# Designing a minibinder against a DUF6974 domain-containing protein

The target is a DUF6974 domain-containing protein from a SAR116 cluster bacterium.

Target sequence: MKSSLINHTVVEFPSEELLELRKRQLLEVSDEFFAKASKMGLLRYTISKIWNKTEAHKLCFTFEYKDEKSYKDCQKFIEQWAKTTDKSSVPRKAFANRGVIIADYNSD

Starting binder sequence: MESEEDFKEFFEVLMRDEARDVVNEMAAGEGSEAALEDRLKSIESFVEILAKERGFEDLIDELLEKVEKRMEEYYEEFLEEYRRRNQ

Backbone model:
Amino acid sequence: MKSSLINHTVVEFPSEELLELRKRQLLEVSDEFFAKASKMGLLRYTISKIWNKTEAHKLCFTFEYKDEKSYKDCQKFIEQWAKTTDKSSVPRKAFANRGVIIADYNSD
Amino acid sequence: MESEEDFKEFFEVLMRDEARDVVNEMAAGEGSEAALEDRLKSIESFVEILAKERGFEDLIDELLEKVEKRMEEYYEEFLEEYRRRNQ
Repeated sequence: MKSSLINHTVVEFPSEELLELRKRQLLEVSDEFFAKASKMGLLRYTISKIWNKTEAHKLCFTFEYKDEKSYKDCQKFIEQWAKTTDKSSVPRKAFANRGVIIADYNSD
Repeated sequence: MESEEDFKEFFEVLMRDEARDVVNEMAAGEGSEAALEDRLKSIESFVEILAKERGFEDLIDELLEKVEKRMEEYYEEFLEEYRRRNQ
């Protein structure tokens, strides 16, 4: 299956300690999150830590969706997920970048 | 194949997501209320482009008629929510 839509969301934290706390919370539920979201058409999900700026405390989320229906279904799920299973009071700022995939190459 | 309803709901969710982003960016000190206008223009352009590419050209006028009002409603919803959390 090929993704047609993508979201790159960068999340910035006030400190490295808060980033590490949030990372631990995310990893506790990320298997369940993807197991559910993939059934709605989320084809790829990654969480990465931005490490090459010593004063930057950022995680980057990549969501790749099969199509517009999958985006819609996934975003409705994600909103409820964030209010319930993955509710977190860790202070953070999110900056989403939404795109349409115009070329897609995969080595596997 | 997507249905017309799925395509319409996609834009409804997208408008909601974009309005939320504007409020969150303002709360982070990275934007202003003027950003909502820029997002409106971006969504209006995207409606035309994507509807043509997906074969839903007949929905363009209907979608464009509602973008400004829907975006403003979502924006106010999230702004009120933010104010409640940070009284």

All structures and outcomes below are computed by a structural model, and although plausible, none has been verified by measurement.

## Design 1: D6E/R39T

Problem: What's the predicted verdict on making D6E/R39T in the starting binder?

Solution: Unfavourable, with weaker predicted binding. In binder helix 1, E6 keeps the salt bridge to target K72 but no longer packs against it. In helix 2, T39 removes a positive charge near target R98, which should help. However, binder E9 loses its bridge to target K76, and binder A28 its backbone hydrogen bond to target K93. Both swaps are dropped.

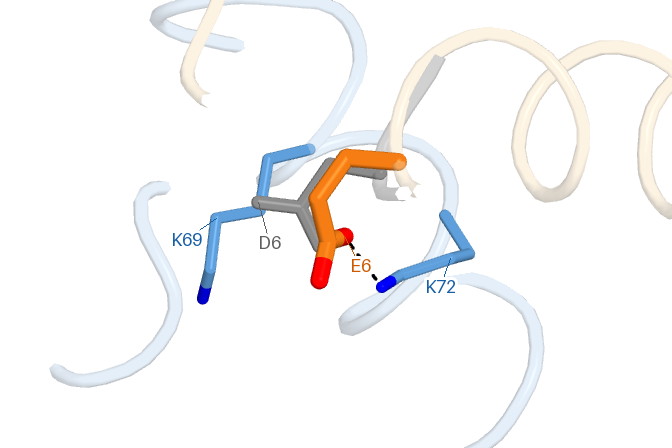
D6E beside target K69 and K72, with the old side chain gray, the new one orange and target residues blue. Only one of the repeated predictions is pictured each time, with dashes for its possible hydrogen bonds; the description keeps to bonds found in a majority of the models.

## Design 2: A28Q/F46I

Problem: If A28Q/F46I is made in the starting binder, would you expect stronger or weaker binding?

Solution: Stronger, by prediction. Q28 in helix 1 keeps alanine's packing and backbone hydrogen bond with target K93, and I46 in helix 2 still meets target V100. Binder L50 now reaches V100 too, and binder F7 touches target E68, although the bridge from binder E9 to target K76 is absent. The smaller isoleucine may let its neighbours settle closer, but neither swap is tested alone. Both are carried forward.

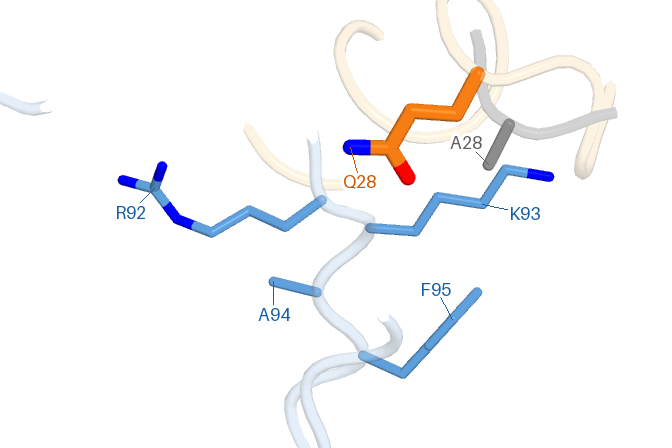
A28Q with target R92, K93, A94 and F95.

## Design 3: M1R/V13W

Problem: Is M1R/V13W predicted to strengthen or weaken the complex, relative to the best design so far?

Solution: The model says it weakens it. Binder position 1 stays off the target. W13, in helix 1, adds target Y71 to valine's contacts with K72, Q75 and K76. Meanwhile, binder E2 loses its hydrogen bond to the target E68 backbone, and binder D6 stops packing against K72. The bulky ring may shift the helix, outweighing new polar contacts elsewhere. Design 2 stays.

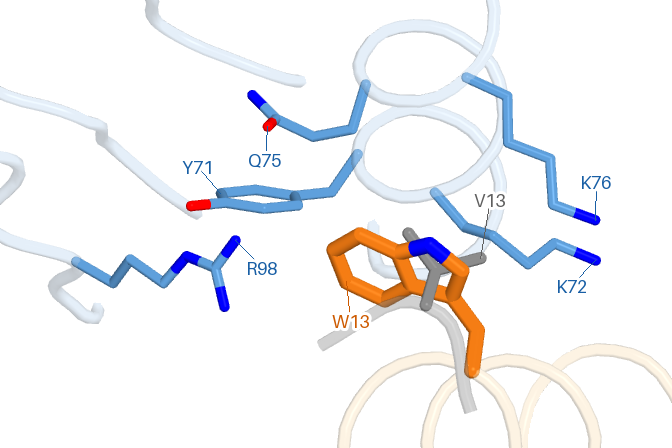
V13W with target Y71, K72, Q75, K76 and R98.

## Design 4: E2V/N24R

Problem: Sort E2V/N24R into a predicted bin against the best design so far: stronger binder, weaker binder or no change.

Solution: Stronger binder, as modelled. Binder E2, in the opening loop, sits close to the acidic target residues D67 and E68. Valine gives up a hydrogen bond but removes that repulsion and rests against D67. In helix 1, R24 reaches target A94, which asparagine does not, and binder V13 gains target Y71. Charge relief and added packing may both contribute. Both swaps are kept.

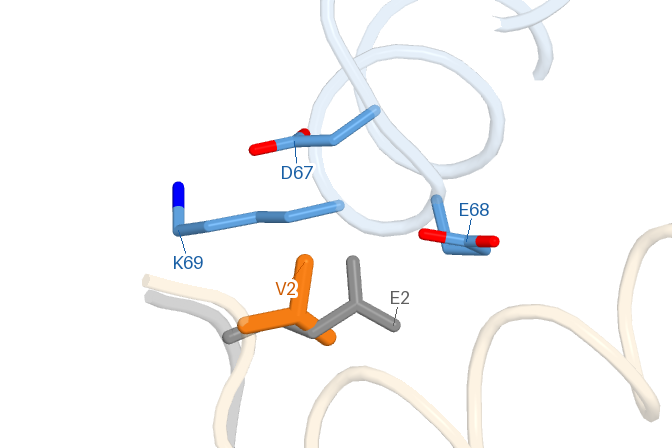
E2V near target D67, E68 and K69.

## Design 5: E9Q/D21Y

Problem: Label E9Q/D21Y as a predicted gain, loss or neutral change from the best design so far.

Solution: A large predicted loss. The model cannot place this binder reliably, so its new contacts are unknown. The swaps remove helix 1 acids that pair with the target, E9 with K72 and D21 with R98. Losing these anchors together is a plausible cause. Design 4 stays.

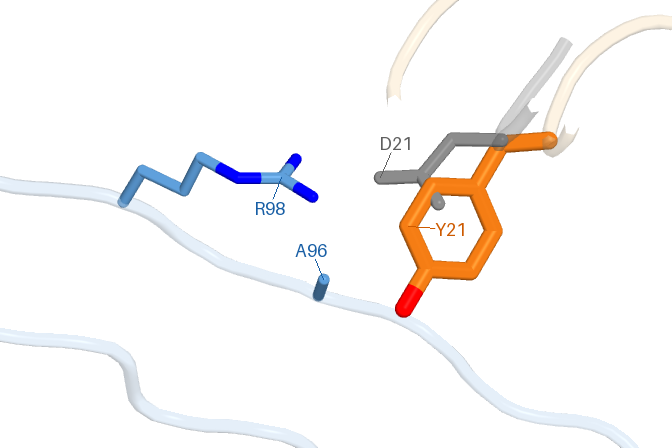
D21Y with target A96 and R98.

## Design 6: V2R/V13E/R24A

Problem: True or false: V2R/V13E/R24A is predicted to bind less tightly than the best design so far.

Solution: True, it is predicted to bind much less tightly. Binder R2 loses touch with target D67, and binder A24 with target A94. E13 forms a salt bridge to target K76, but gives up Y71 and brings negative charge near E79. The bridge apparently cannot repay the lost packing and added repulsion. The swaps are discarded.

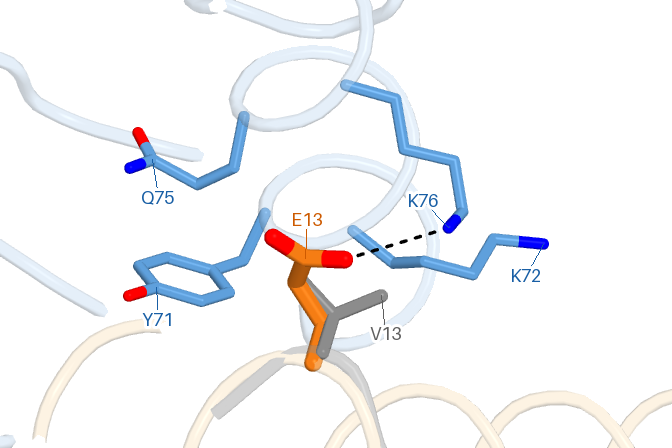
V13E with target Y71, K72, Q75 and K76.

## Design 7: E9K/R16G/R24Y

Problem: What's the predicted verdict on E9K/R16G/R24Y against the best design so far?

Solution: Very unfavourable, with much weaker predicted binding. Binder K9 still lies against target K72, but the reversed charge ends their salt bridge. G16 loses arginine's bridge to target E79, and glycine also tends to destabilise helices. Y24 fails to hold target A94. Any of these could be costly, and none is kept.

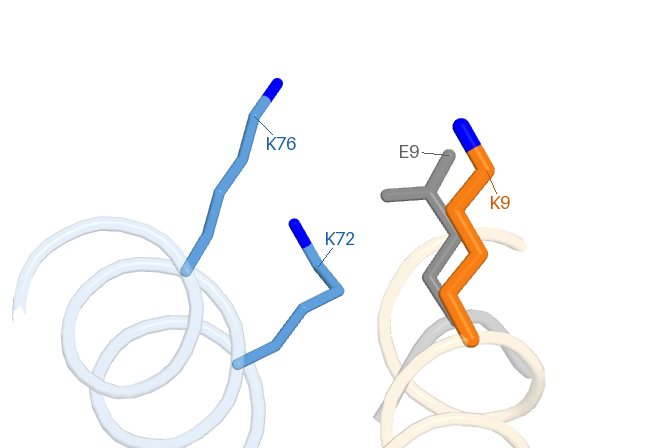
E9K beside target K72 and K76.

## Design 8: F10N/D17I

Problem: If F10N/D17I is made in the best design so far, would you expect stronger or weaker binding?

Solution: Much weaker, by prediction, and the binder's position becomes uncertain. Binder F10 normally nestles against target L5, E68 and Y71, while binder D17 hydrogen-bonds to target Y71 and Q75. Asparagine lacks the broad nonpolar ring, and isoleucine's side chain cannot form hydrogen bonds, so both sites probably lose the chemistry they need. Design 4 stays.

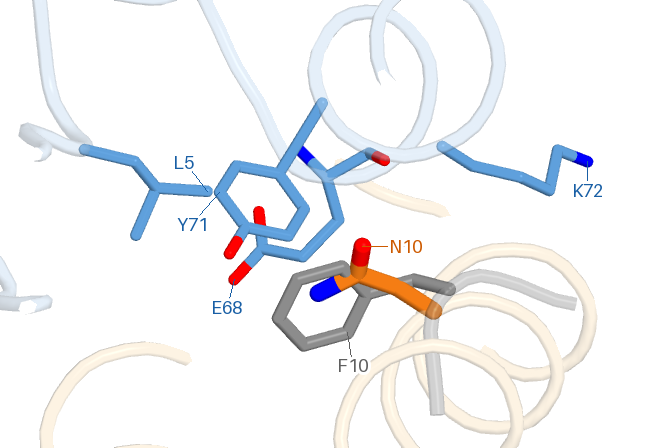
F10N with target L5, E68, Y71 and K72.

## Design 9: R24K/E30W

Problem: Is R24K/E30W predicted to strengthen or weaken the complex, relative to the best design so far?

Solution: It is predicted to weaken it. Binder K24 keeps the positive charge but loses target A94, suggesting that arginine's reach or shape matters. In the loop after helix 1, W30 touches target K93 and F95 as glutamate does, but cannot form the salt bridge to K93. A new hydrogen bond from binder Q28 to the target R92 backbone seems insufficient compensation. Both swaps are dropped.

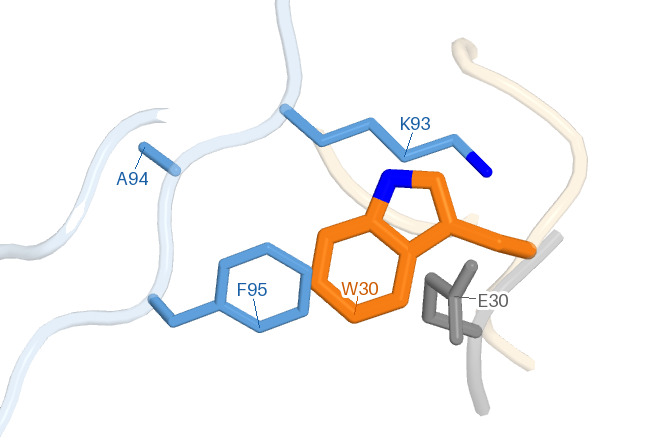
E30W with target K93, A94 and F95.

## Design 10: F10Y/E18Y/R24F

Problem: Which predicted bin fits F10Y/E18Y/R24F against the best design so far: stronger, weaker or no change?

Solution: Much weaker, as modelled. Binder Y10 retains phenylalanine's neighbours, so the contacts reveal no cost from its hydroxyl. Y18 leans on target R98 without the former salt bridge, though binder D17 picks one up. F24 loses target A94, and binder I46 loses target V100. The thinner packing along these target strands may contribute. Design 4 stays.

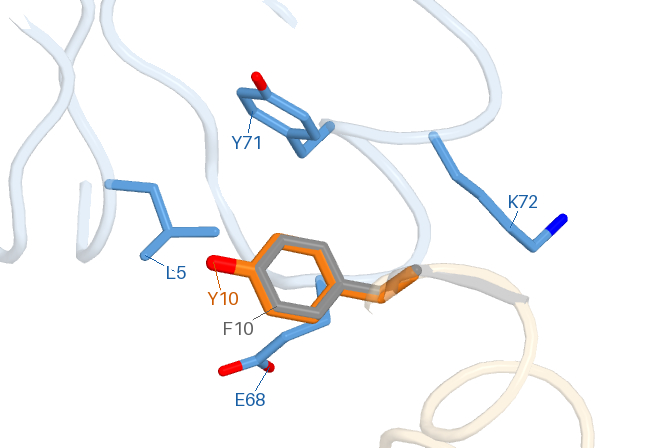
F10Y with target L5, E68, Y71 and K72.

## Design 11: F7T/E18D/E30D

Problem: Compared with the best design so far, is F7T/E18D/E30D a predicted gain, loss or neutral change?

Solution: A large predicted loss. Every side chain shrinks. Binder T7, in helix 1, no longer reaches target E68. D18 still bridges to target R98, and D30 to target K93, although it stops packing against that lysine. Preserving charge is apparently not enough when contact surface is lost. None of the swaps is kept.

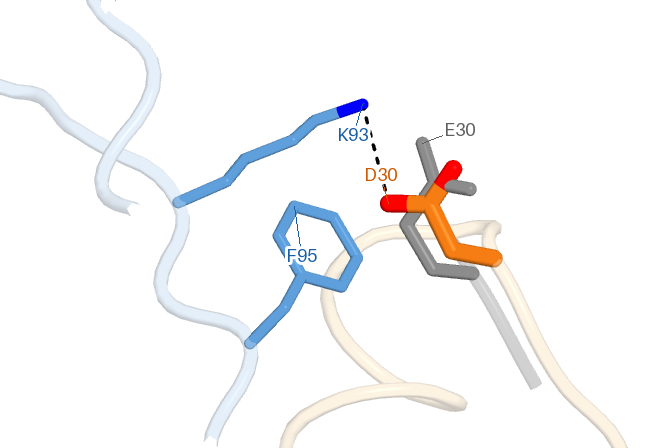
E30D beside target K93 and F95.

## Design 12: I49Y/E53K/F56Y

Problem: True or false: I49Y/E53K/F56Y is predicted to bind less tightly than the best design so far.

Solution: False; it is predicted to bind more tightly. In binder helix 2, Y49 reaches target V100, which isoleucine does not. K53 only grazes target S4 and V100, and Y56, in the following loop, stays off the target. Binder L14 also regains contact with target Y71. The larger ring at 49 is a plausible contributor, but its effect is not isolated. All three swaps are carried forward.

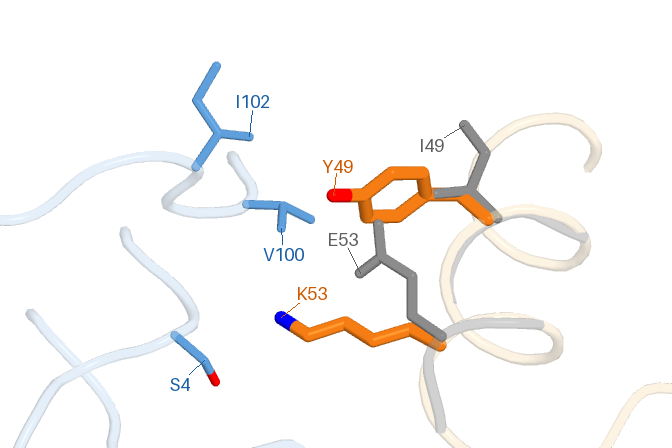
I49Y and E53K with target S4, V100 and I102.

## Design 13: D21N/Y49F

Problem: What's the predicted verdict on D21N/Y49F against the best design so far?

Solution: Unfavourable, with weaker predicted binding. Binder N21 replaces the salt bridge to target R98 with an uncharged hydrogen bond, while F49 keeps the contact with target V100. The missing charge is the more visible explanation, though the tyrosine hydroxyl could matter too. Design 12 stays.

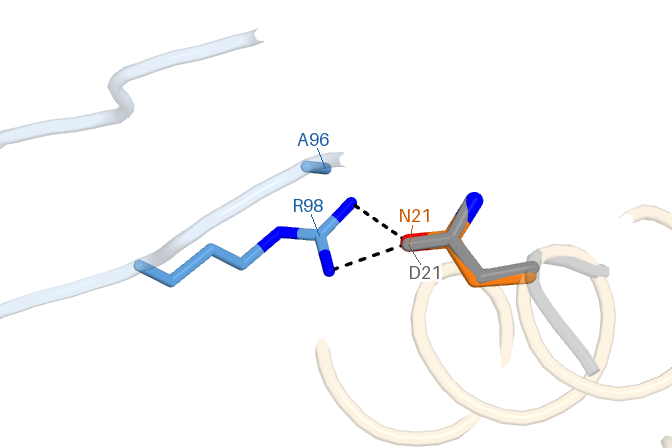
D21N with target A96 and R98.

## Design 14: L14E/D21E/Q28M

Problem: If L14E/D21E/Q28M is made in the best design so far, would you expect stronger or weaker binding?

Solution: Much weaker, by prediction. Binder E14 trades leucine's packing against target Y71 for a hydrogen bond and a bridge to target R98, which E21 also still engages. M28 touches target K93 but loses glutamine's hydrogen bond to the A94 backbone. Binder D17, R24 and E30 lose contacts with target Y71, A94 and F95, respectively. Extra charge at a nonpolar position may unsettle the fit. The swaps are discarded.

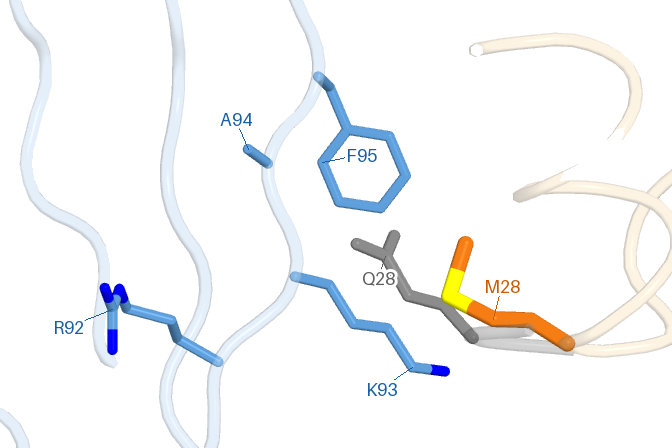
Q28M with target R92, K93, A94 and F95.

## Design 15: V2K/V13D/L50T

Problem: Is V2K/V13D/L50T predicted to strengthen or weaken the complex, relative to the best design so far?

Solution: It is predicted to weaken it greatly, leaving no trustworthy binding arrangement. The swaps replace binder V2, beside target D67, binder V13, against target Y71, K72, Q75 and K76, and binder L50, which only brushes the target. Aspartate at 13 is a reasonable suspect, since it is costly to bury and poor in helices. Design 12 stays.

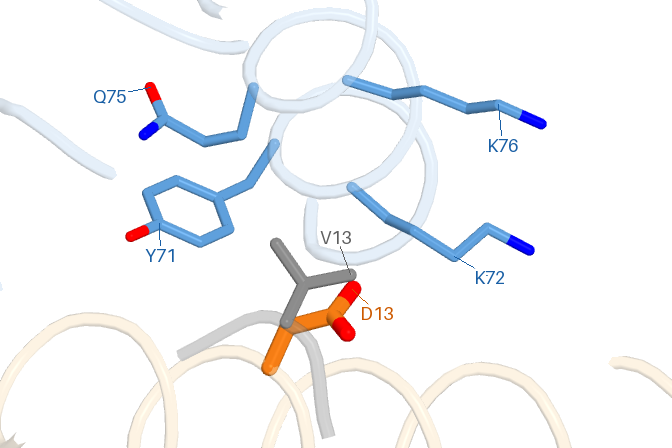
V13D with target Y71, K72, Q75 and K76.

## Design 16: R16A/E25D/L50M

Problem: Sort R16A/E25D/L50M against the best design so far: predicted stronger, weaker or no change?

Solution: Weaker, as modelled. Binder M50 makes fuller contact with target E68 and V100 than leucine does. However, A16 loses the salt bridge to target E79, and the shorter D25 leaves target F95 and merely skims A94. Binder L14 also parts from target Y71. The helix 1 losses seem to outweigh the added packing, and no swap is kept.

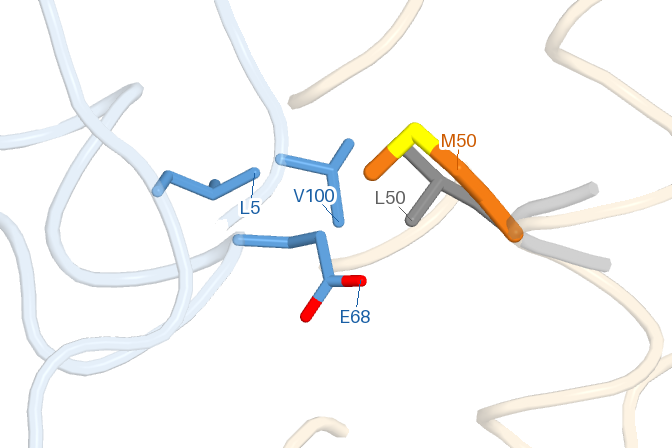
L50M with target L5, E68 and V100.

## Design 17: E9Q/D17E/E30M

Problem: Label E9Q/D17E/E30M as a predicted gain, loss or neutral change from the best design so far.

Solution: A predicted loss. Binder Q9 hydrogen-bonds to target K72 but forfeits the bridges to K72 and K76. M30 keeps target F95 but loses K93. The longer E17 adds packing and a bridge to target R98, retaining the hydrogen bond to Y71 but not to Q75. Neutralising the acids that face target lysines probably costs more than this returns. Design 12 stays.

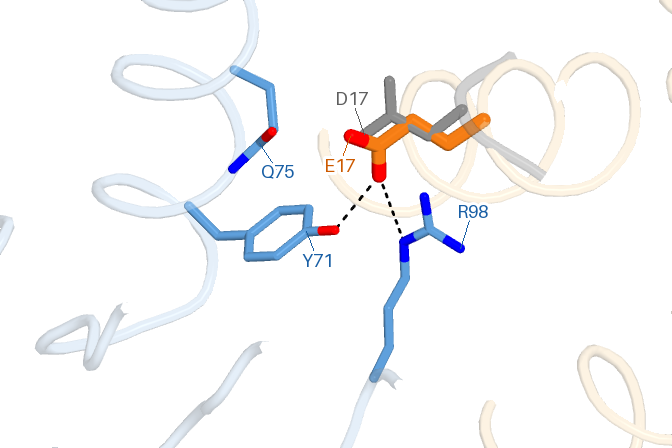
D17E with target Y71, Q75 and R98.

## Design 18: V67I/R85E

Problem: True or false: V67I/R85E is predicted to bind less tightly than the best design so far.

Solution: False; predicted binding is roughly equal. Both positions lie in binder helix 3, and neither engages the target before or after. That probably explains why even a charge reversal makes little difference. The swaps are not adopted.

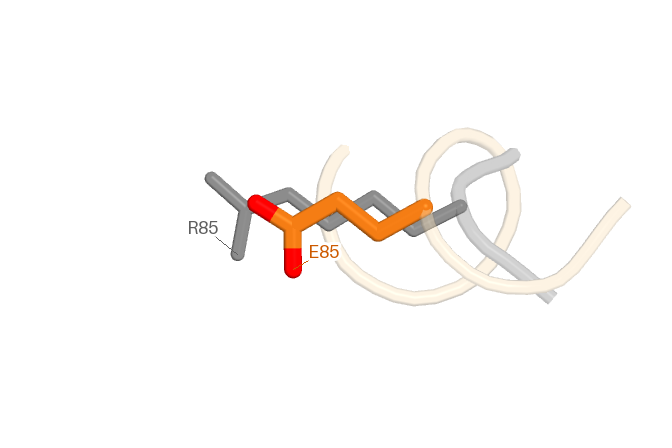
R85E, with no target residue close enough to be drawn.

## Design 19: V2M/E9F/V13T

Problem: What's the predicted verdict on V2M/E9F/V13T against the best design so far?

Solution: Unfavourable, with weaker predicted binding. Binder M2 shifts from target D67 to E68. F9 lies against target K72 but cannot bridge to it or to K76. T13, similar in shape to valine but more polar, loses K76, and binder L14 loses target Y71. The missing acid at 9 is again a likely contributor. The swaps are dropped.

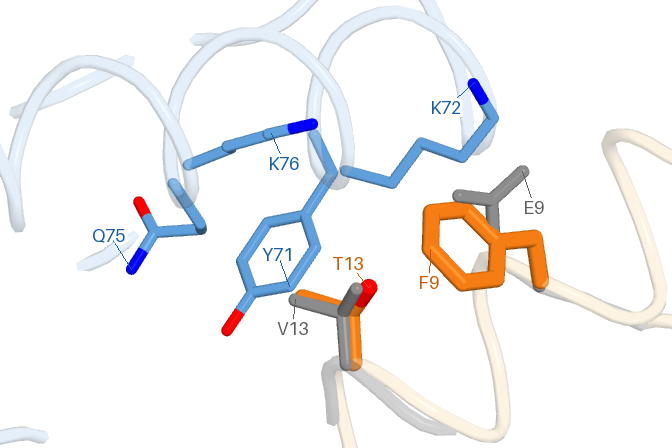
V13T and E9F with target Y71, K72, Q75 and K76.

## The final design

Design 12 is the best overall, carrying E2V/N24R/A28Q/F46I/I49Y/E53K/F56Y. It is predicted to bind far better than the starting binder, with a confidently modelled interface.

Final binder sequence: MVSEEDFKEFFEVLMRDEARDVVREMAQGEGSEAALEDRLKSIESIVEYLAKKRGYEDLIDELLEKVEKRMEEYYEEFLEEYRRRNQ

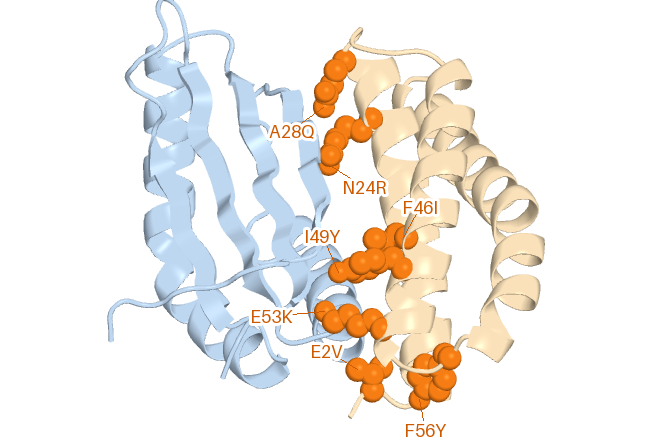
The whole final complex, with the target pale blue, the binder pale orange and side chains that differ from the start as orange spheres.

## What this target wants from a binder

The predictions favour a binder whose first helix carries most of the interface, with nonpolar side chains surrounded by matching charges. Binder F7, F10, V13 and L14 cover the target surface around L5, E68, Y71 and K72, and binder D17 hydrogen-bonds to target Y71 and Q75. Acids at binder 6 and 9 face target K72 and K76, acids at 18 and 21 face R98, and arginines at 16 and 20 face E79.

At the edges, the predictions favour valine at binder 2 beside target D67, arginine at 24 and glutamine at 28 near A94, and glutamates at 25 and 30 against F95, with E30 also bridging to K93. From helix 2, I46 and Y49 cover target V100, and R54 pairs with E68.

Designs fare worse in the model when they remove the charge at binder 9, 16, 21 or 30, shorten the glutamates at 18, 25 or 30, replace R24, or put charged residues at 2, 13 or 14. Larger and more polar replacements for V13 also appear only in losing designs. Because swaps always come in groups, these preferences are inferences about individual positions.